A protein surface that mixes greasy and charged side chains asks a binder to cover the first without stranding the second away from water. This site, on an XRE family transcriptional regulator from Burkholderiaceae, is such a surface: its helices and loops set leucines among glutamates, aspartates and a lysine. The binder is a nanobody, numbered sequentially along its chain, as is the target. Nothing here has been made or tested, so all structures and binding effects are predictions.

Target sequence: MPIHYKHPPAKNLADLKAELGLTGKQMADLCWLAGDQHWRKYTNPRDPRPMSAQMLFTMMAQLELDKETLERIFERMRRAGAEFSPVPDGEQQP

Starting nanobody: QVQLQESGGGLVQPGGSLRLSCAASGTTFKDAPVGWYRQAPGKERELVASILNVYFITYAESVEGRFTISRDNVKNTLYLQMNSLKPEDTAMYYCRDYRSKSWGQGTQVTVSS

The predicted pose of the binder on its target:
């Protein structure tokens, strides 16, 4: 059974960005959005894009989980066959 | 009760360096999202640097390459190393613990000749 999910209101997402003090680009990076994806699409006051549960989970996990748990998750991703390099520039190369 | 105490501010000449410290009690900085903010007179408080996790460290564009945020989990202390200081860096500097949403009292940095 998948989870029941209702995306957060755009205002709550805008408030979160303000609370963290990040730019839209930094918020997009926190969510692992692809390079042409923009945070502002999720906070548009008139027609916001609904945030997926996956995007929200990615963001919250990075804010909540400790280093050891994050590292274990990344290792499982690599064992599944992913090439994964978090953090510094230039690490993602197909 | 969470308490954050900043220190290390002062008066320096342009090009100088300072290291700010923020000691925490009633909470731990280990693995918590933390950051340094600053507020100049008449301006809004702005993020200077943050550690959201060990893989997500951010800097304001105006300080990138000059400032370094770091954390000492043993001393439960957050640091901001500030090099190549400019008059524009003059502000009250605050540390923040995102989990408790707490702020410190601030430490003044003044950069002038």
């Amino acid at each position: 059974m998948p989870i029941h999910y209702k995306h957060p209101p755009a205002k709550n997402l805008a408030d979160l960005k303000a609370e963290l003090g990040l730019t839209g680009k930094q918020m997009a990076d926190l969510c692992w959005l692809a390079g042409d994806q923009h945070w502002r699409k999720y906070t548009n006051p008139r027609d916001p894009r609904p945030m997926s549960a996956q995007m929200l989970f990615t963001m919250m996990a990075q804010l909540e989980l400790d280093k050891e748990t994050l590292e274990r998750i990344f290792e499982r991703m690599r064992r599944a066959g992913a090439e994964f390099s978090p953090v510094p520039d230039g690490e993602q190369q197909p | 009760q969470v308490q954050l105490q900043e220190s290390g501010g002062g008066l320096v000449q342009p090009g100088g360096s300072l290291r700010l410290s923020c000691a925490a009690s009633g909470t731990t900085f280990k693995d918590a999202p933390v950051g340094w903010y600053r507020q100049a007179p008449g301006k809004e408080r702005e993020l200077v640097a943050s550690i959201l996790n060990v893989y997500f460290i951010t800097y304001a564009e105006s300080v990138e390459g000059r400032f370094t945020i770091s954390r000492d989990n043993v001393k439960n202390t957050l640091y901001l190393q500030m090099n190549s200081l400019k008059p524009e860096d003059t502000a009250m500097y605050y540390c923040r613990d995102y989990r408790s949403k707490s702020w410190g009292q601030g430490t003044q940095v003044t950069v002038s000749s």

Each trial makes its swaps in the working design, the best so far, and is compared with it. Swaps always refer to nanobody residues.

Problem 1. What does S50I, in the CDR2 loop, do to the starting design?

Solution. Computed binding goes down. Serine only grazes target L22, and isoleucine does little more, brushing L20 and L22. Nearby contacts shift: binder T58 gains a hydrogen bond to target Q26, but Y37 loses its bond to the target's E19 backbone and L52 leaves target L63. The larger side chain may unsettle its neighbours without making a firm contact itself.

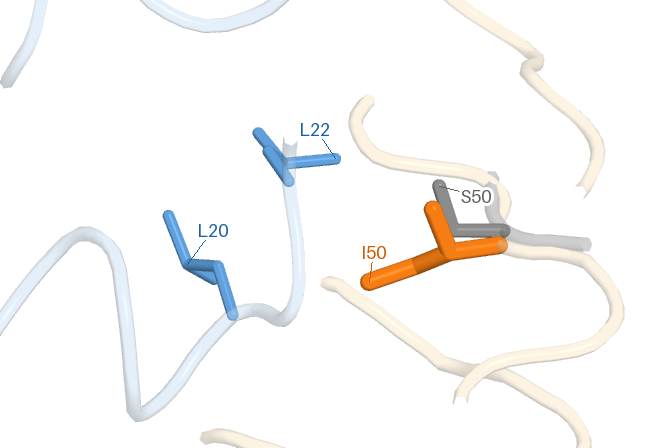
S50I beside target L20 and L22, with the old side chain gray, the new one orange and target residues blue. The close-ups each come from a single predicted structure, whose polar contacts are dashed; the text counts only contacts that most of the models share.

Problem 2. How does S50E fare at the same position?

Solution. It underperforms badly in silico, and no reliable binding geometry emerges. Glutamate would put a charge near target L22, where shedding water is probably costly. Both replacements are larger than serine, which suggests that room is limited. S50 stays.

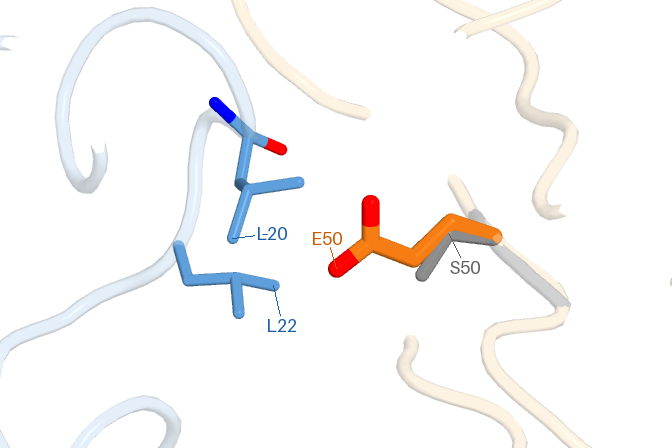
S50E laid onto the earlier design's pose, with target L20 and L22.

Problem 3. What follows from pairing N53S and F56R in CDR2?

Solution. The pair is predicted to be very damaging, leaving the nanobody's placement uncertain. N53 hydrogen-bonds to target Q62, including its backbone, and rests against L70, while F56 lies across target Q26, D29 and L30. Serine has less reach, and arginine replaces a nonpolar ring with a flexible, charged chain. Either could be responsible.

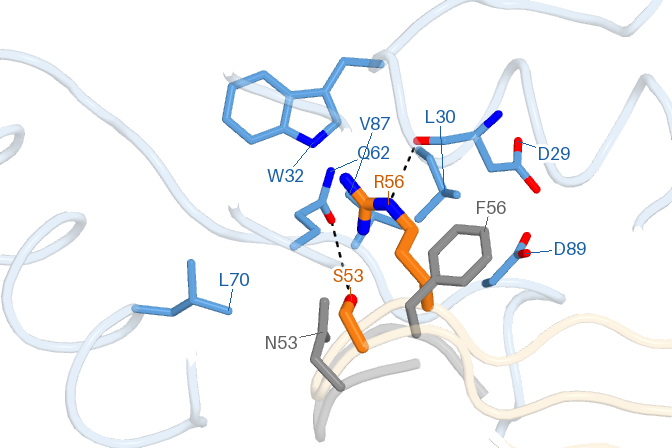
F56R and N53S, with target residues including D29, L30, Q62 and L70.

Problem 4. What happens when CDR2 takes V54E and Y55K?

Solution. Computed binding falls steeply, and the complex cannot be modelled with confidence. V54 leans on target K67, while Y55 hydrogen-bonds to target E71 and lies against F74 and P86. On paper, the new charges complement K67 and E71. Losing the tyrosine's broad face may outweigh that attraction, though the trial does not separate the swaps.

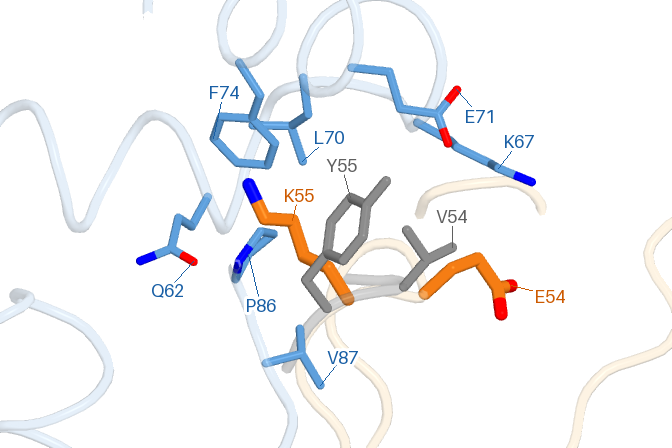
Y55K and V54E laid onto the earlier design's pose, with target residues including K67, E71, F74 and P86.

Problem 5. What is the effect of A32G in CDR1 together with V54Q in CDR2?

Solution. The pair outperforms the starting design in silico. Glutamine keeps valine's contact with target K67 and adds a hydrogen bond to its backbone. Binder Y55 now reaches target L70, although the hydrogen bonds from Y55 to target E71 and from N53 to the target's Q62 side chain disappear. Position 32 has no lasting target contact as either residue. The new backbone bond is a plausible benefit, but glycine could help by letting its loop relax. Both swaps enter the working design.

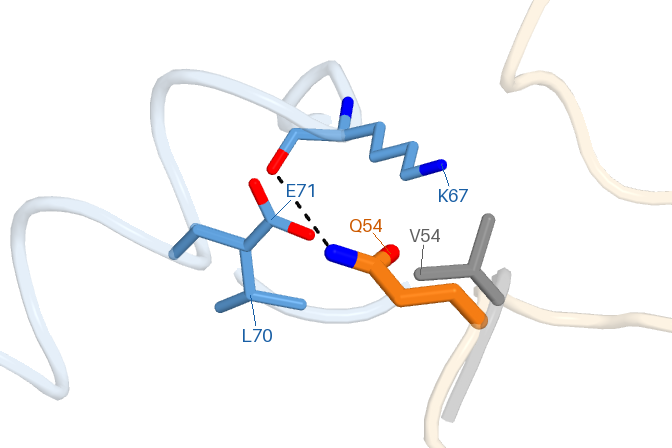
V54Q with target K67, L70 and E71.

Problem 6. How does the working design respond to F56K in CDR2 with R99S in CDR3?

Solution. Computed binding drops sharply, with no dependable placement on the target. The swaps remove the ring covering target Q26, D29 and L30, and an arginine that now hydrogen-bonds to the target's E64 backbone. Lysine is probably a poor cover for leucine, and serine may be too short to replace arginine. Their shares of the loss are unknown.

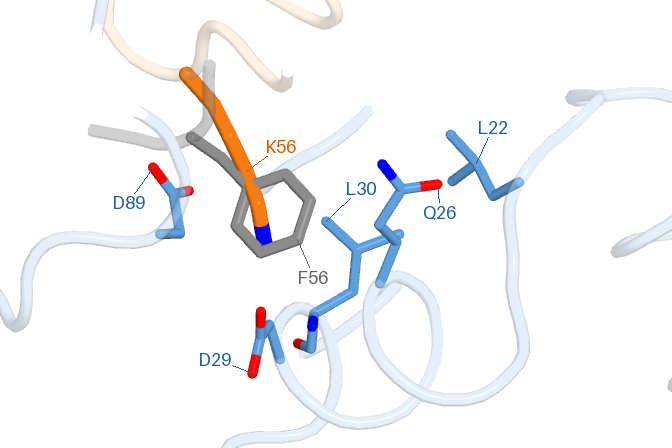
F56K with target L22, Q26, D29, L30 and D89.

Problem 7. What comes of the charge reversal D31K in CDR1?

Solution. It is predicted to be highly damaging. D31 sits near the like charge of target D66, so reversal looks attractive. However, the aspartate also fits against target D66 and K67 and hydrogen-bonds to the K67 backbone. Lysine loses all this and merely skims target L65, while binder Y55 loses contact with target E71. The short acid's fit seems to be worth more than relief from the repulsion.

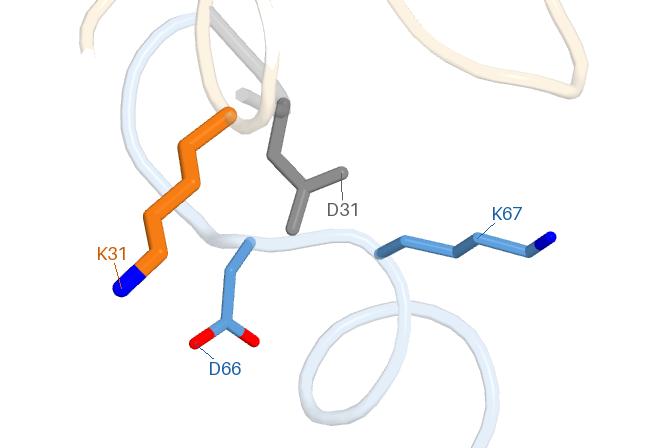
D31K with target D66 and K67.

Problem 8. What if the CDR2 neighbours Y55T and F56M are introduced together?

Solution. The variant heavily underperforms in silico and has no trustworthy docked arrangement. Y55 covers target L70, E71, F74 and P86, and F56 covers target Q26, D29 and L30. Threonine is much smaller than tyrosine and methionine is floppier than phenylalanine, so two adjacent supports probably weaken at once.

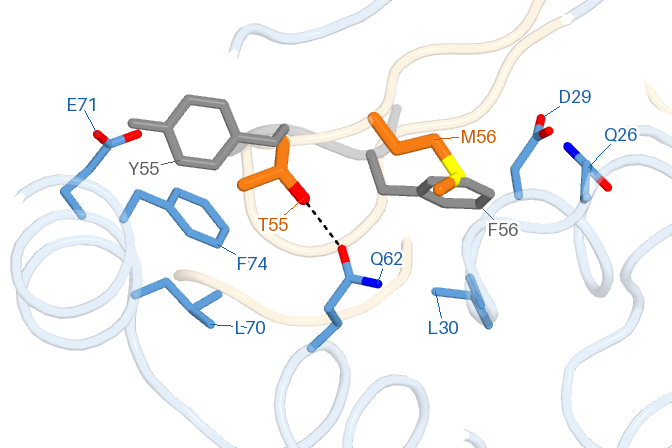
F56M and Y55T, with target residues including Q26, L30, L70 and F74.

Problem 9. What does P33T do in CDR1?

Solution. Computed binding goes far down, and the model settles on no clear orientation. Proline sits against target L63, offering a nonpolar ring while restricting its own backbone. Threonine is more polar and frees that backbone, so the loss could reflect contact, loop shape or both.

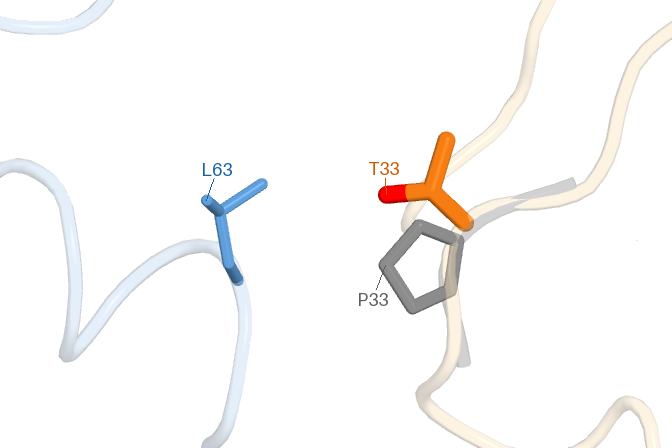
P33T laid onto the earlier design's pose, with target L63.

Problem 10. How do F56M in CDR2 and K101G in CDR3 fare as a pair?

Solution. They are predicted to be severely damaging, and the docking becomes unreliable. F56 again gives up its ring beside target Q26, D29 and L30. K101 has only a fleeting contact with target E19 at this stage, but glycine removes a positive charge near that acid and may loosen CDR3. Neither swap can be blamed alone.

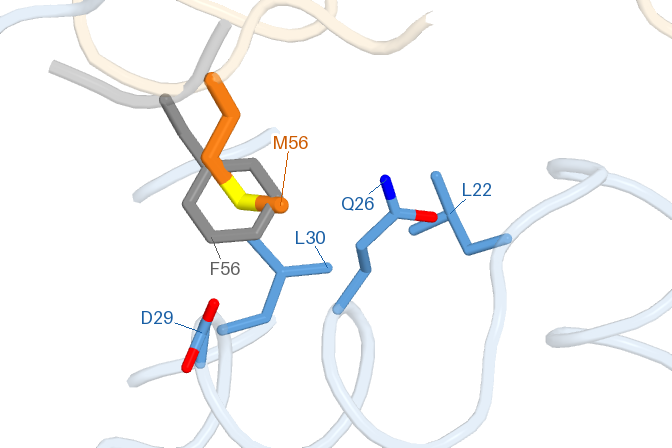
F56M with target L22, Q26, D29 and L30.

Problem 11. What results from F56L with Y59W, both in CDR2?

Solution. Computed binding declines steeply, with no well-defined complex. Leucine keeps position 56 greasy but lacks the flat face that phenylalanine presents to target Q26, D29 and L30. Y59 only just reaches target Q26, and the bulkier tryptophan could disturb the local fold. Either explanation is tentative.

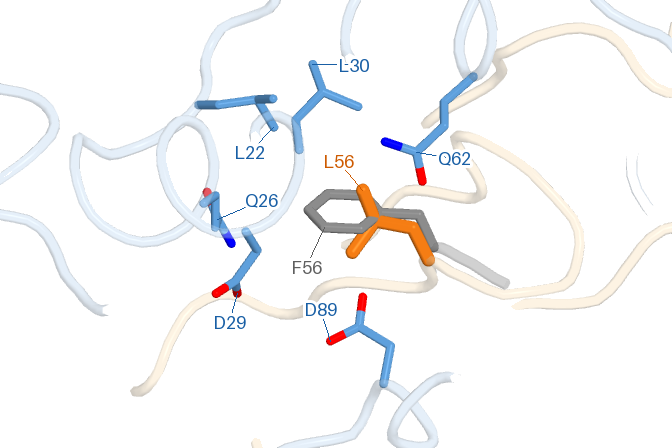
F56L with target residues including L22, Q26, D29 and L30.

Problem 12. What is the outcome of F29S in CDR1 with R96K in CDR3?

Solution. The combination is predicted to be advantageous. In the working design R96 has only marginal contact with target E19, whereas lysine hydrogen-bonds to its backbone. Binder R99 also gains contact with target E64. Lysine's compact tip may suit this spot, but an indirect effect of F29S remains possible, even though neither residue at position 29 holds a steady target contact. Both swaps are carried forward.

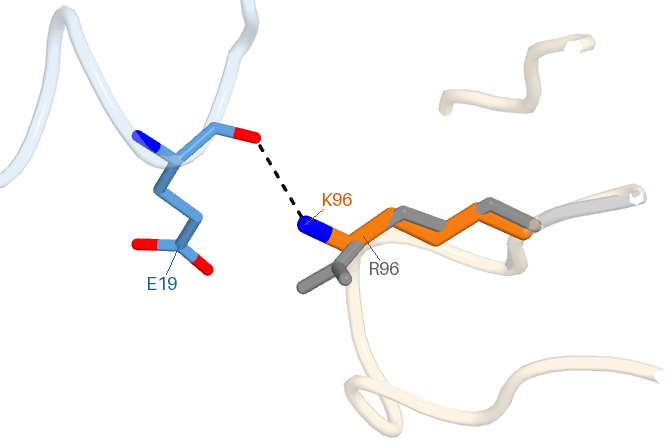
R96K with target E19.

Problem 13. What does adding a hydroxyl through F56Y accomplish in CDR2?

Solution. Computed binding goes down. Tyrosine retains phenylalanine's contacts with target D29 and L30 and adds a hydrogen bond to the target's Q26 backbone, while binder K101 gains a salt bridge to target E19. These contacts do not explain the decline. One possibility is that partly burying the hydroxyl costs more than its bond repays.

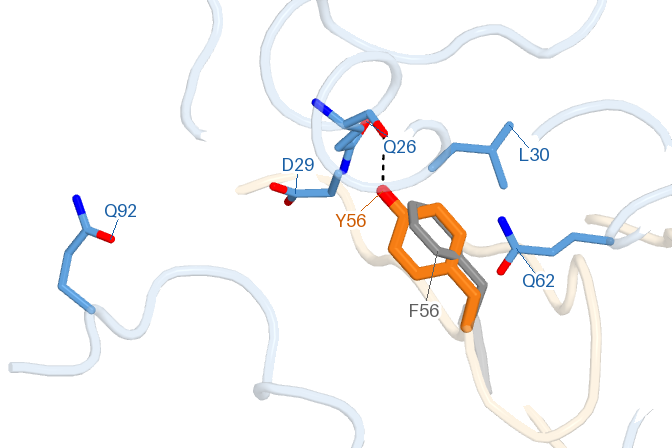
F56Y with target residues including Q26, D29 and L30.

Problem 14. How does F56M perform alone?

Solution. It underperforms the working design in silico. Methionine keeps the contacts with target D29 and L30 and also reaches Q26, but binder L52 loses target L30. A flexible chain probably fills this space less well than a rigid ring. The decline is milder than in trials 8 and 10, hinting that the partner swaps add harm there, although the working design has since changed.

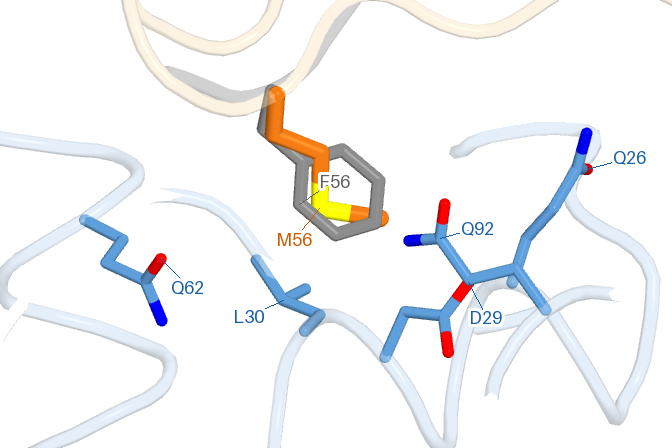
F56M with target residues including Q26, D29 and L30.

Problem 15. What does T58P do in CDR2?

Solution. Computed binding goes up. Proline contacts target L22 and Q26 just as threonine does, and the changes appear around it: binder F56 regains target Q26, and the backbone of binder Y59 hydrogen-bonds to that same residue. This comes despite binder L52 leaving target L30 and R99 losing some contact with target E64. Proline plausibly holds this stretch in a shape that suits Q26. The swap joins the working design.

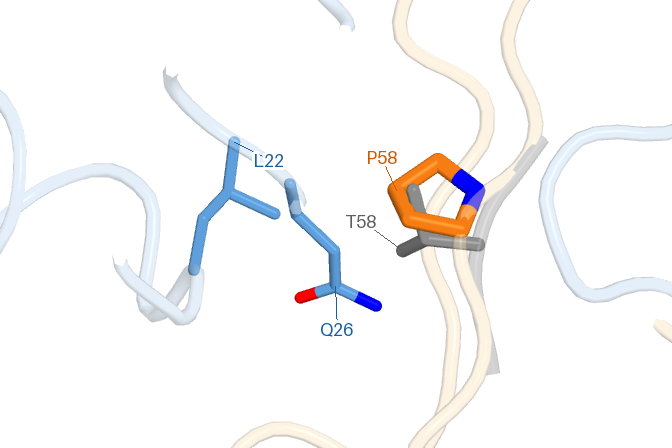
T58P with target L22 and Q26.

Problem 16. What happens with N53S and P58V together in CDR2?

Solution. They underperform by a wide margin in silico. Serine loses asparagine's hydrogen bond to the target's Q62 backbone and only skims Q62 and L70. Valine keeps target L22 but loses Q26, as do binder F56 and the Y59 backbone. Binder L52 gains target L22 and R99 forms a salt bridge with target E64, apparently too little to compensate. Both swaps give up contacts, so either or both may account for the loss.

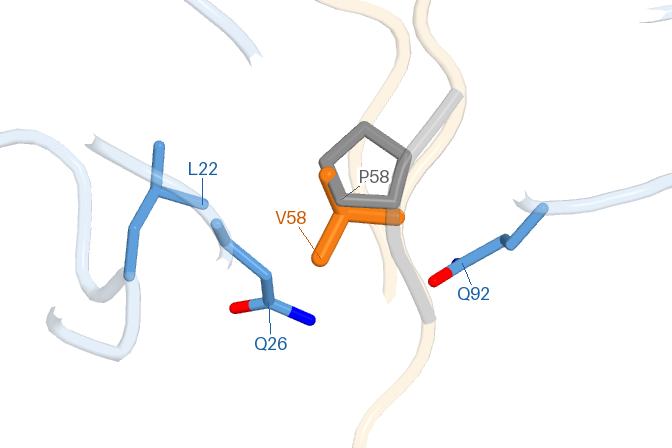
P58V with target L22, Q26 and Q92.

The best design overall is that of trial 15, carrying F29S, A32G, V54Q, R96K and T58P. It far outperforms the start in silico, and its interface is modelled with confidence.

Final nanobody: QVQLQESGGGLVQPGGSLRLSCAASGTTSKDGPVGWYRQAPGKERELVASILNQYFIPYAESVEGRFTISRDNVKNTLYLQMNSLKPEDTAMYYCKDYRSKSWGQGTQVTVSS

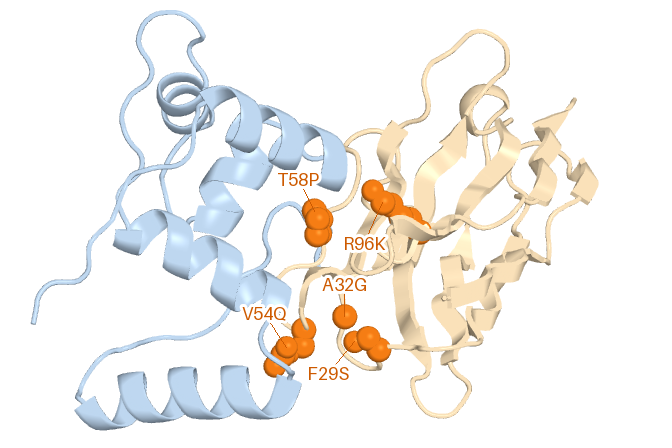
The final complex, with the target pale blue, the binder pale orange and side chains that differ from the start shown as orange spheres.

For this target, the predictions favor a well-shaped CDR2 that covers the nonpolar patches. Binder position 56 does best as phenylalanine against target Q26, D29 and L30, with even tyrosine and methionine falling short. Proline suits position 58 beside target L22 and Q26. Y55 covers target L70, F74 and P86, and L52 meets target L63, though neither is varied alone. Position 50 is best left small, and position 33 as proline.

Around that core, the favored designs use polar side chains that reach the target's backbone: binder D31 and Q54 to K67, N53 to Q62, Y37 to E19 and L20, K96 to E19, Y98 to L20, and R99 to L63 and E64. Support for Q54 and K96 comes only from paired swaps.

The predictions argue against removing the CDR2 rings, enlarging position 50 and choosing residues by charge pairing alone. Reversing D31 lowers computed binding greatly, and new salt bridges appear in variants that still underperform. Close fit and hydrogen bonds to the backbone look like the better guides at this site.